# Designing a nanobody against IgLON5

The target was an Ig-like C2-type domain of human IgLON family member 5.

Target sequence: PTITDVTSARTALGRAALLRCEAMAVPPADFQWYKDDRLLSSGTAEGLKVQTERTRSMLLFANVSARHYGNYTCRAANRLGASSASMRLL

Starting nanobody, numbered sequentially along the chain: ELQLVESGGGLVQAGGSLTVSCAASGFLIEDYRMGWSRQAPGKERELVAYIDTDGNTKYEDTVKGRFTISRDNAKNTLYLQMNSLKPEDTAMYYCARLSVLTLKPTYWGQGTQVTVSG

Predicted structure:
Amino acid sequence: PTITDVTSARTALGRAALLRCEAMAVPPADFQWYKDDRLLSSGTAEGLKVQTERTRSMLLFANVSARHYGNYTCRAANRLGASSASMRLL
Amino acid sequence: ELQLVESGGGLVQAGGSLTVSCAASGFLIEDYRMGWSRQAPGKERELVAYIDTDGNTKYEDTVKGRFTISRDNAKNTLYLQMNSLKPEDTAMYYCARLSVLTLKPTYWGQGTQVTVSG
């Protein structure tokens, strides 16, 4: 897979934010998200949601808190390989 | 407290096999990229194998086909099975938690010595 685009965000406390990762892959990639090298679990992490589509994945923050700031890494993988890229929430 | 404790090293003859283990505490190994590095006397430490959070594995060329990294998430333990050992495999073996982007170790243990004679 090849990650073709990522989106960093600069967002004040209490506001909504979105981080986005786009990838081209055949077969379509699975996506994983990491904060500071720790795998983020879907639907259970600290005020964020993961929403994944065929060619992209997004981290959605409804209400940014101080613990949300930092480095995030998107990994796109299929049986043929993997690609990773990082972005920040500031 | 985060802790990685290696064990299972020892003296083994060339051509032999050995498994080293790494017990982790303070975090779940299933959430991180984990790996084994080694450092021979007078040499720089080198990453020899790693396993990603999805279970995918990668190996350094000189150990590919001879070494197998694995994990037991229920025991929170990382393993390295080493077969067809050679004298040049002699090193201190370190369990490491790795950056998902750069593969740099972010935590490592004190290591376990593997010595291959013959």

The structures and binding effects described here, however plausible, were computed rather than measured.

## CDR3 and CDR1 against the target's strands and loop

The first step combined S99->M and L101->V in the binder's CDR3, and made for a far worse predicted binder. Originally, S99 had grazed target D37, and L101 had rested on target S84. The variant could not be placed reliably on the target, so its contacts offered no explanation. The starting design remained the current lead.

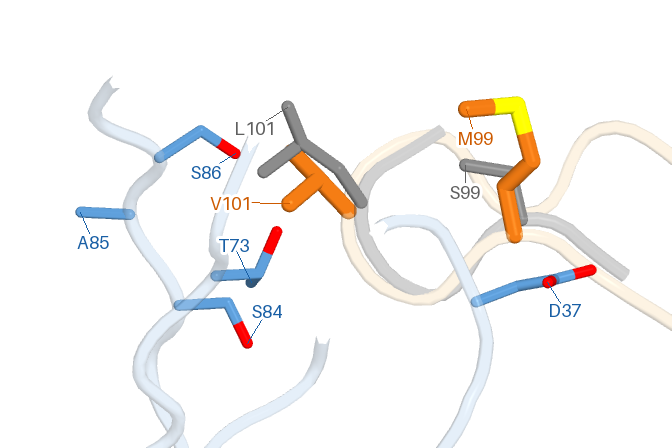
S99->M and L101->V near target D37 and S84, with old side chains in gray, new ones in orange and target residues in blue. Dashes in these pictures mark polar contacts in a single prediction; some don't hold up in repeat predictions, and the text doesn't count them.

With D31->E and R33->Y in CDR1, predicted affinity rose, and both substitutions were carried forward. Binder R33 had sat close to target R75, one positive charge against another. The tyrosine instead hydrogen-bonded to R75 and packed against target Y34. Binder position 31 traded a salt bridge with target R38 for packing, while binder D54 gained a hydrogen bond to target Q32. Relief of the repulsion was a plausible cause, though neither substitution was tested alone.

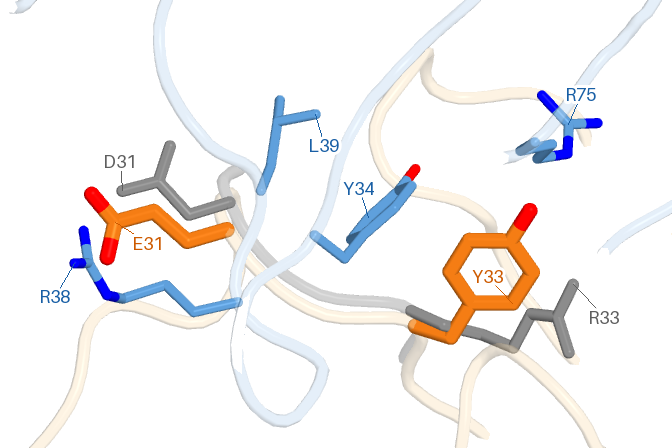
D31->E and R33->Y with target Y34, R38, L39 and R75.

For Y32->I with L101->T, the prediction was reduced binding, and the current lead was kept. Binder Y32 had covered target D37 and R38, whereas isoleucine reached only R38. Binder L101, which by now lay on target S84 and A85, gave way to a threonine that touched target T73 instead. Both smaller side chains probably covered the surface less well.

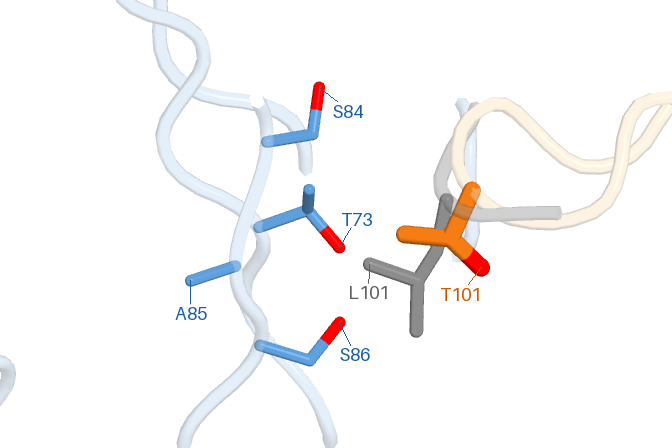
L101->T beside target T73, S84 and A85.

Together, E31->K and K104->R made for a better predicted binder, which became the current lead. Binder K31 kept the backbone hydrogen bond to target L39, although in this model it lost the packing against target R38. Binder position 104 had no lasting contact before or after. The contacts did not explain the gain, but an acidic residue at 31 was evidently dispensable.

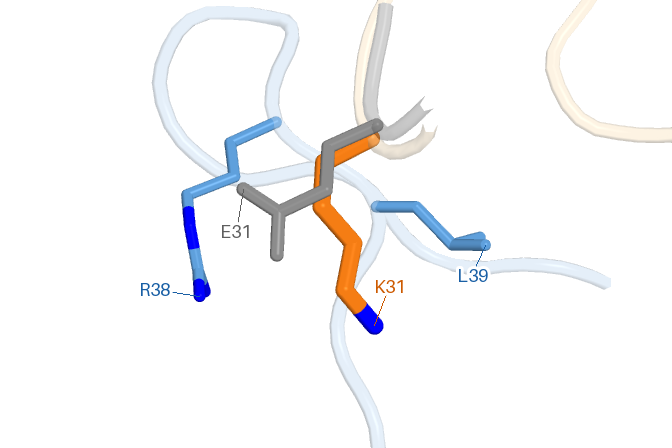
E31->K beside target R38 and L39.

The L28->T and Y33->F variant's computed affinity rose above that of the current lead, which it replaced. Binder position 28 made no stable contact in either form. Without its hydroxyl, the ring at 33 gave up the hydrogen bond to target R75 and packed against both R75 and target Y34. Aromatic rings sit well against arginine, so the ring may have mattered more than the hydroxyl, although an indirect contribution from T28 could not be excluded.

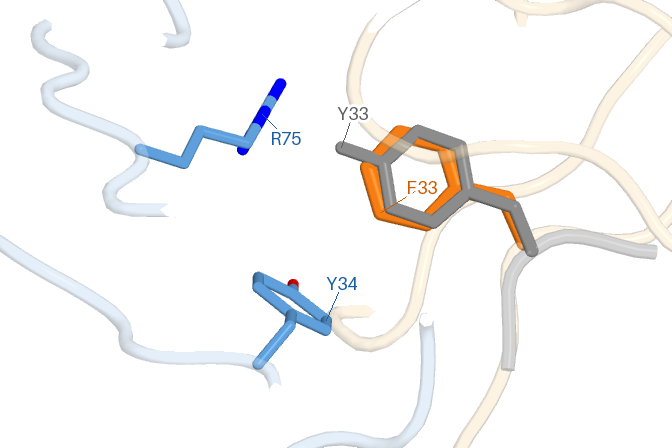
Y33->F with target Y34 and R75.

## Around target Y34 and the neighbouring loop

The next step paired Y32->Q with T53->N in CDR2, and the prediction was sharply reduced binding. In the current lead, binder T53 hydrogen-bonded to target Y34 and packed against Y34 and L39, a dual role suited to threonine's hydroxyl and methyl groups. Binder Y32 lay against the target loop at D37 and R38. No trustworthy complex emerged for the variant, and it was dropped.

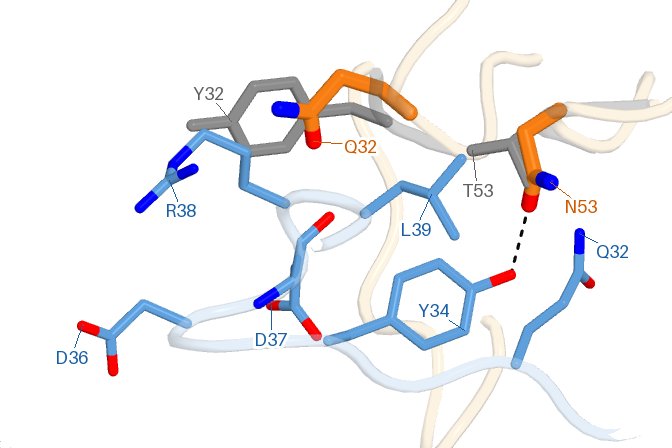
Y32->Q and T53->N near target Y34, D37, R38 and L39.

D54->T with S99->K made for an essentially unchanged binder in the predictions, and neither was kept. Binder K99 packed against target D37 and formed a salt bridge where serine had only brushed it. Meanwhile, binder position 54 exchanged its hydrogen bond to target Q32 for packing. A gain and a loss may have cancelled, or both may have been small.

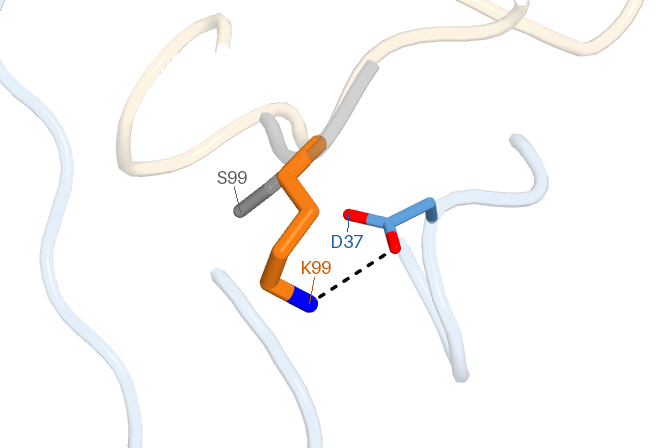
S99->K beside target D37.

The modelled affinity of the Y32->D and T53->V variant sank far below the current lead's. With no dependable structure, the reasons could only be inferred. Valine resembles threonine in shape but lacks the hydroxyl suited to bonding with target Y34. Aspartate at binder position 32 removed a ring and would have put negative charge near target D37. Both were discarded.

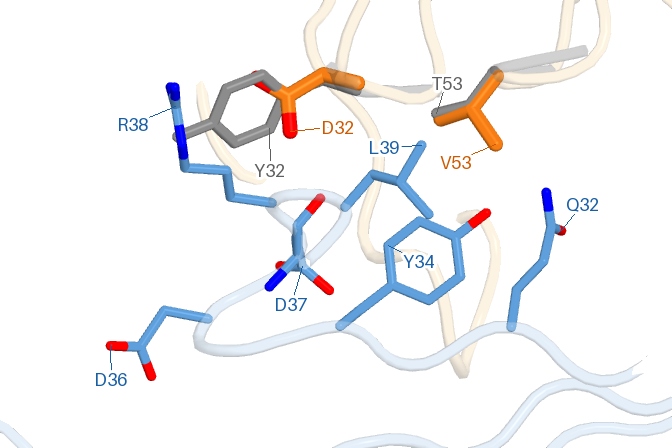
Y32->D and T53->V laid onto the earlier design's pose, near target Y34, D37, R38 and L39.

For D54->N with K58->N, the prediction was no real effect on binding, so the current lead stood. Binder N54 preserved the hydrogen bond to target Q32, and binder position 58 had no persistent contact either way. This suggested that a neutral polar group at 54 could serve as well as a charged one.

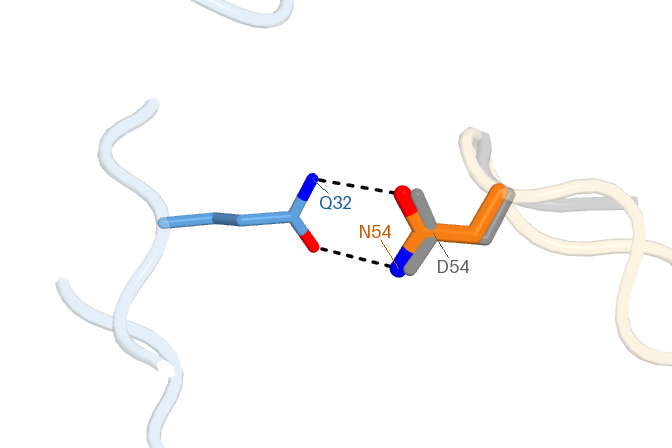
D54->N beside target Q32.

## The strand surface from T73 to A85 and its surroundings

F33->P and L101->E made for a far worse predicted binder and were set aside. No convincing binding arrangement was found. Proline removed the binder ring that had lain against target Y34 and R75, and may also have distorted the backbone. Glutamate introduced a charge where leucine had met target S84 and A85, neither of which could balance it.

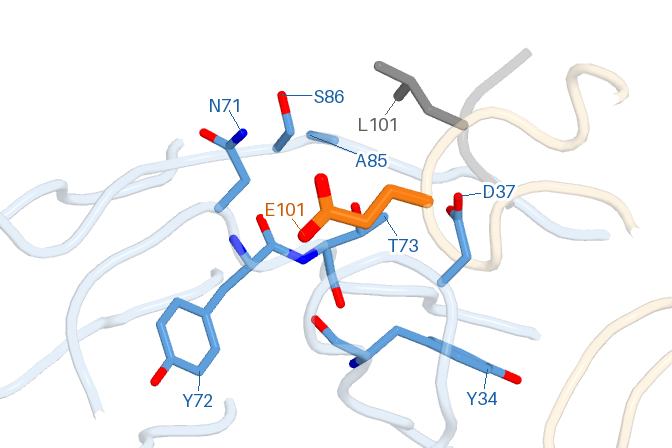
L101->E laid onto the earlier design's pose, near target T73, A85 and S86.

With D54->S and V100->W, expected affinity fell far below the current lead's, and the pair was dropped. Binder V100 had packed against target Y34, D37 and T73, with a backbone hydrogen bond to D37. Tryptophan also reached target R75 and S84, and bonded to the backbone of target D36 instead. However, binder F33 lost its packing on Y34 and R75, and binder T53 its packing on Y34. Binder S54 still bonded to target Q32, and binder K31 gained a bond to target S41. The bulky ring probably won its contacts at its neighbours' expense.

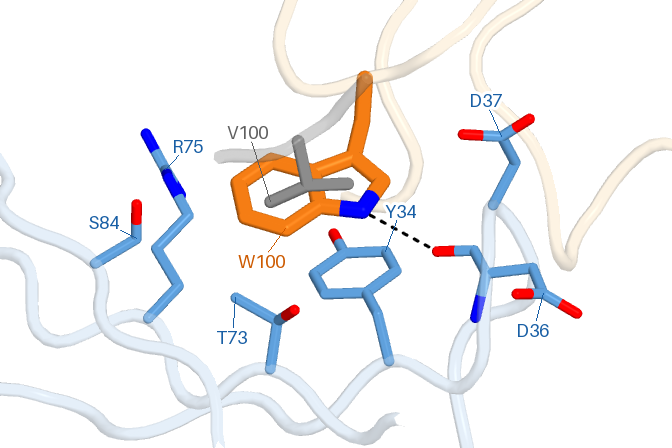
V100->W among target Y34, D36, D37, T73, R75 and S84.

K31->Y with D54->N was predicted to leave binding about the same, and was not carried forward. In the current lead, binder K31 packed against target R38 and made a backbone-to-backbone hydrogen bond with target L39. Tyrosine did both, and binder N54 again bonded to target Q32. A main-chain bond needs no particular side chain, which may explain the tolerance at 31.

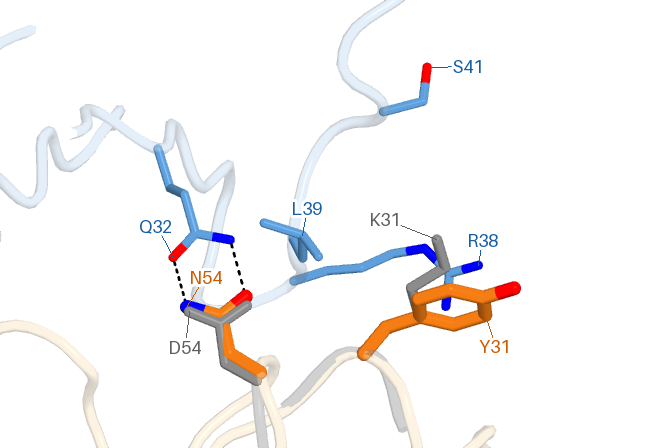
K31->Y and D54->N with target Q32, R38, L39 and S41.

L98->D and L101->F made for a much poorer binder by computation, leaving the current lead in place. Binder L98 had lightly touched target D37, so an aspartate there risked repulsion. Phenylalanine at 101 stayed hydrophobic but may have fitted target S84 and A85 less well than leucine. The modelled complex was too uncertain to distinguish these possibilities.

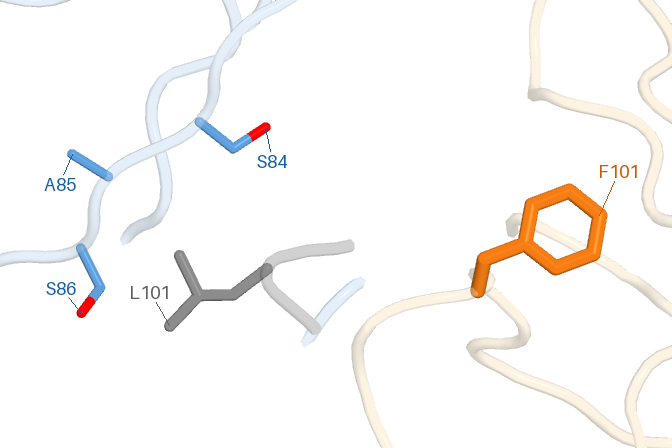
L101->F laid onto the earlier design's pose, beside target S84, A85 and S86.

The T53->Y and L101->Y variant's predicted affinity sank far below the current lead's, and it was discarded. Binder Y101 still lay on target S84 and A85. Binder Y53 packed against target Q32 and L39 but no longer engaged target Y34, and binder D54 lost its bond to Q32. The visible disruption was in CDR2, suggesting that a ring was too large for position 53.

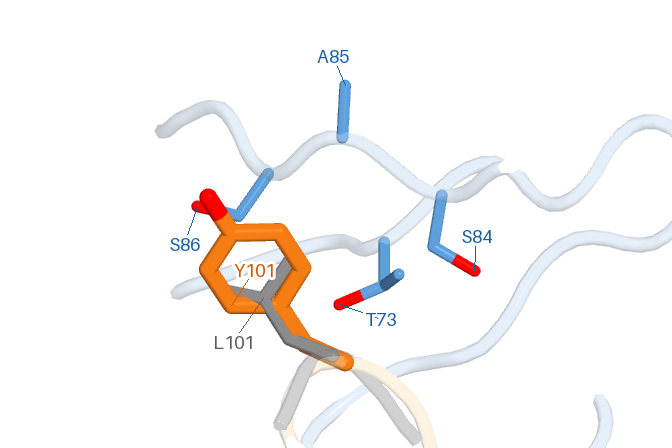
L101->Y with target T73, S84, A85 and S86.

## The target segment from Q32 to S41

For T53->Q with D54->Y, the prediction was greatly reduced binding, and neither was kept. Binder Q53 retained the hydrogen bond to target Y34 and the packing against Y34 and L39. Binder Y54 leaned on target Q32 without bonding to it. These modest changes did not account for so large a loss, though crowding by the larger side chains was possible.

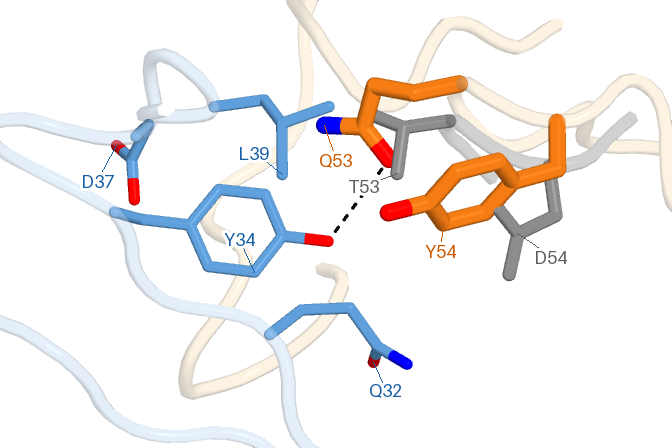
T53->Q and D54->Y near target Q32, Y34 and L39.

Y32->K with T53->V made for a far worse predicted binder and was dropped. It had no well-defined position on the target. Lysine at binder position 32 might have complemented target D37, but it also faced target R38 and offered no ring for packing. Because the earlier aspartate variant also carried T53->V, the effect of either charge at 32 could not be separated from the loss of threonine.

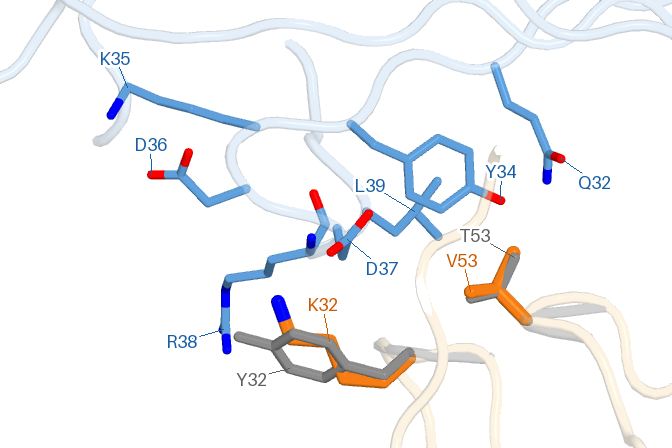
Y32->K and T53->V laid onto the earlier design's pose, near target Y34, D37, R38 and L39.

With D54->T and V100->L, modelled affinity stayed about level with that of the current lead, which was retained. Binder L100 kept the packing on target Y34 and D37 and the backbone bond to D37, but lost target T73. Binder L101 came away from target S84 and A85, and binder T54 merely packed against target Q32. In possible compensation, binder K31 gained packing on target L39 and a bond to target S41. Unlike tryptophan, leucine left the contacts of binder F33 and T53 intact.

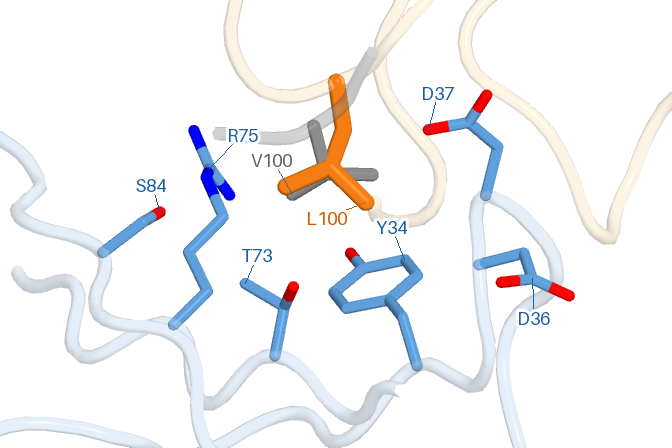
V100->L among target Y34, D37, T73 and S84.

For K31->E with S99->D, the prediction was much weaker binding, and the current lead stood. Binder E31 added a salt bridge to target R38, but binder D99 placed a negative charge beside target D37. That repulsion was a likely contributor, since lysine at 99 had been tolerated. E31 may have shared the cost, as it reversed part of an earlier favorable step.

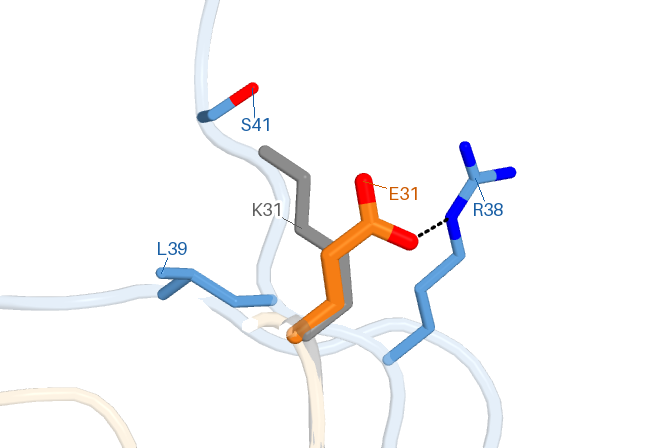
K31->E beside target R38, L39 and S41.

## The interface as a whole

The best design overall carried L28->T, D31->K, R33->F and K104->R. It was predicted to bind far better than the starting nanobody, and its interface was modelled with confidence.

Final sequence: ELQLVESGGGLVQAGGSLTVSCAASGFTIEKYFMGWSRQAPGKERELVAYIDTDGNTKYEDTVKGRFTISRDNAKNTLYLQMNSLKPEDTAMYYCARLSVLTLRPTYWGQGTQVTVSG

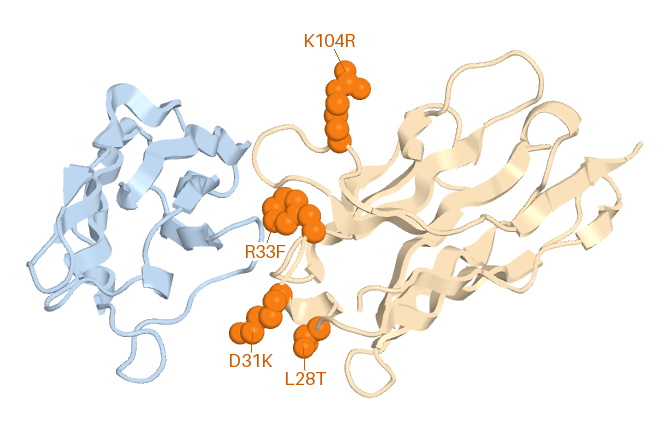
The whole final complex, with the target in pale blue, the binder in pale orange and side chains that differ from the start as orange spheres.

The predictions favored a binder that surrounded target Y34 with an aromatic ring at 33, a threonine at 53 and a modest aliphatic side chain, valine or leucine, at 100. On either side, they favored binder Y32 against target D37 and R38, and binder L101 against target S84 and A85. Every variant that replaced Y32, T53 or L101 fared worse, although each carried a second substitution.

Binder position 31 held target L39 through its backbone and accepted lysine or tyrosine, while 54 tolerated small polar residues such as aspartate, asparagine and threonine. The predictions argued against positive charge at 33 beside target R75, negative charge at 98 or 99 beside target D37, and bulky rings at 53, 54 or 100. On the whole, they favored preserving the fit around target Y34 over adding salt bridges or extra contacts.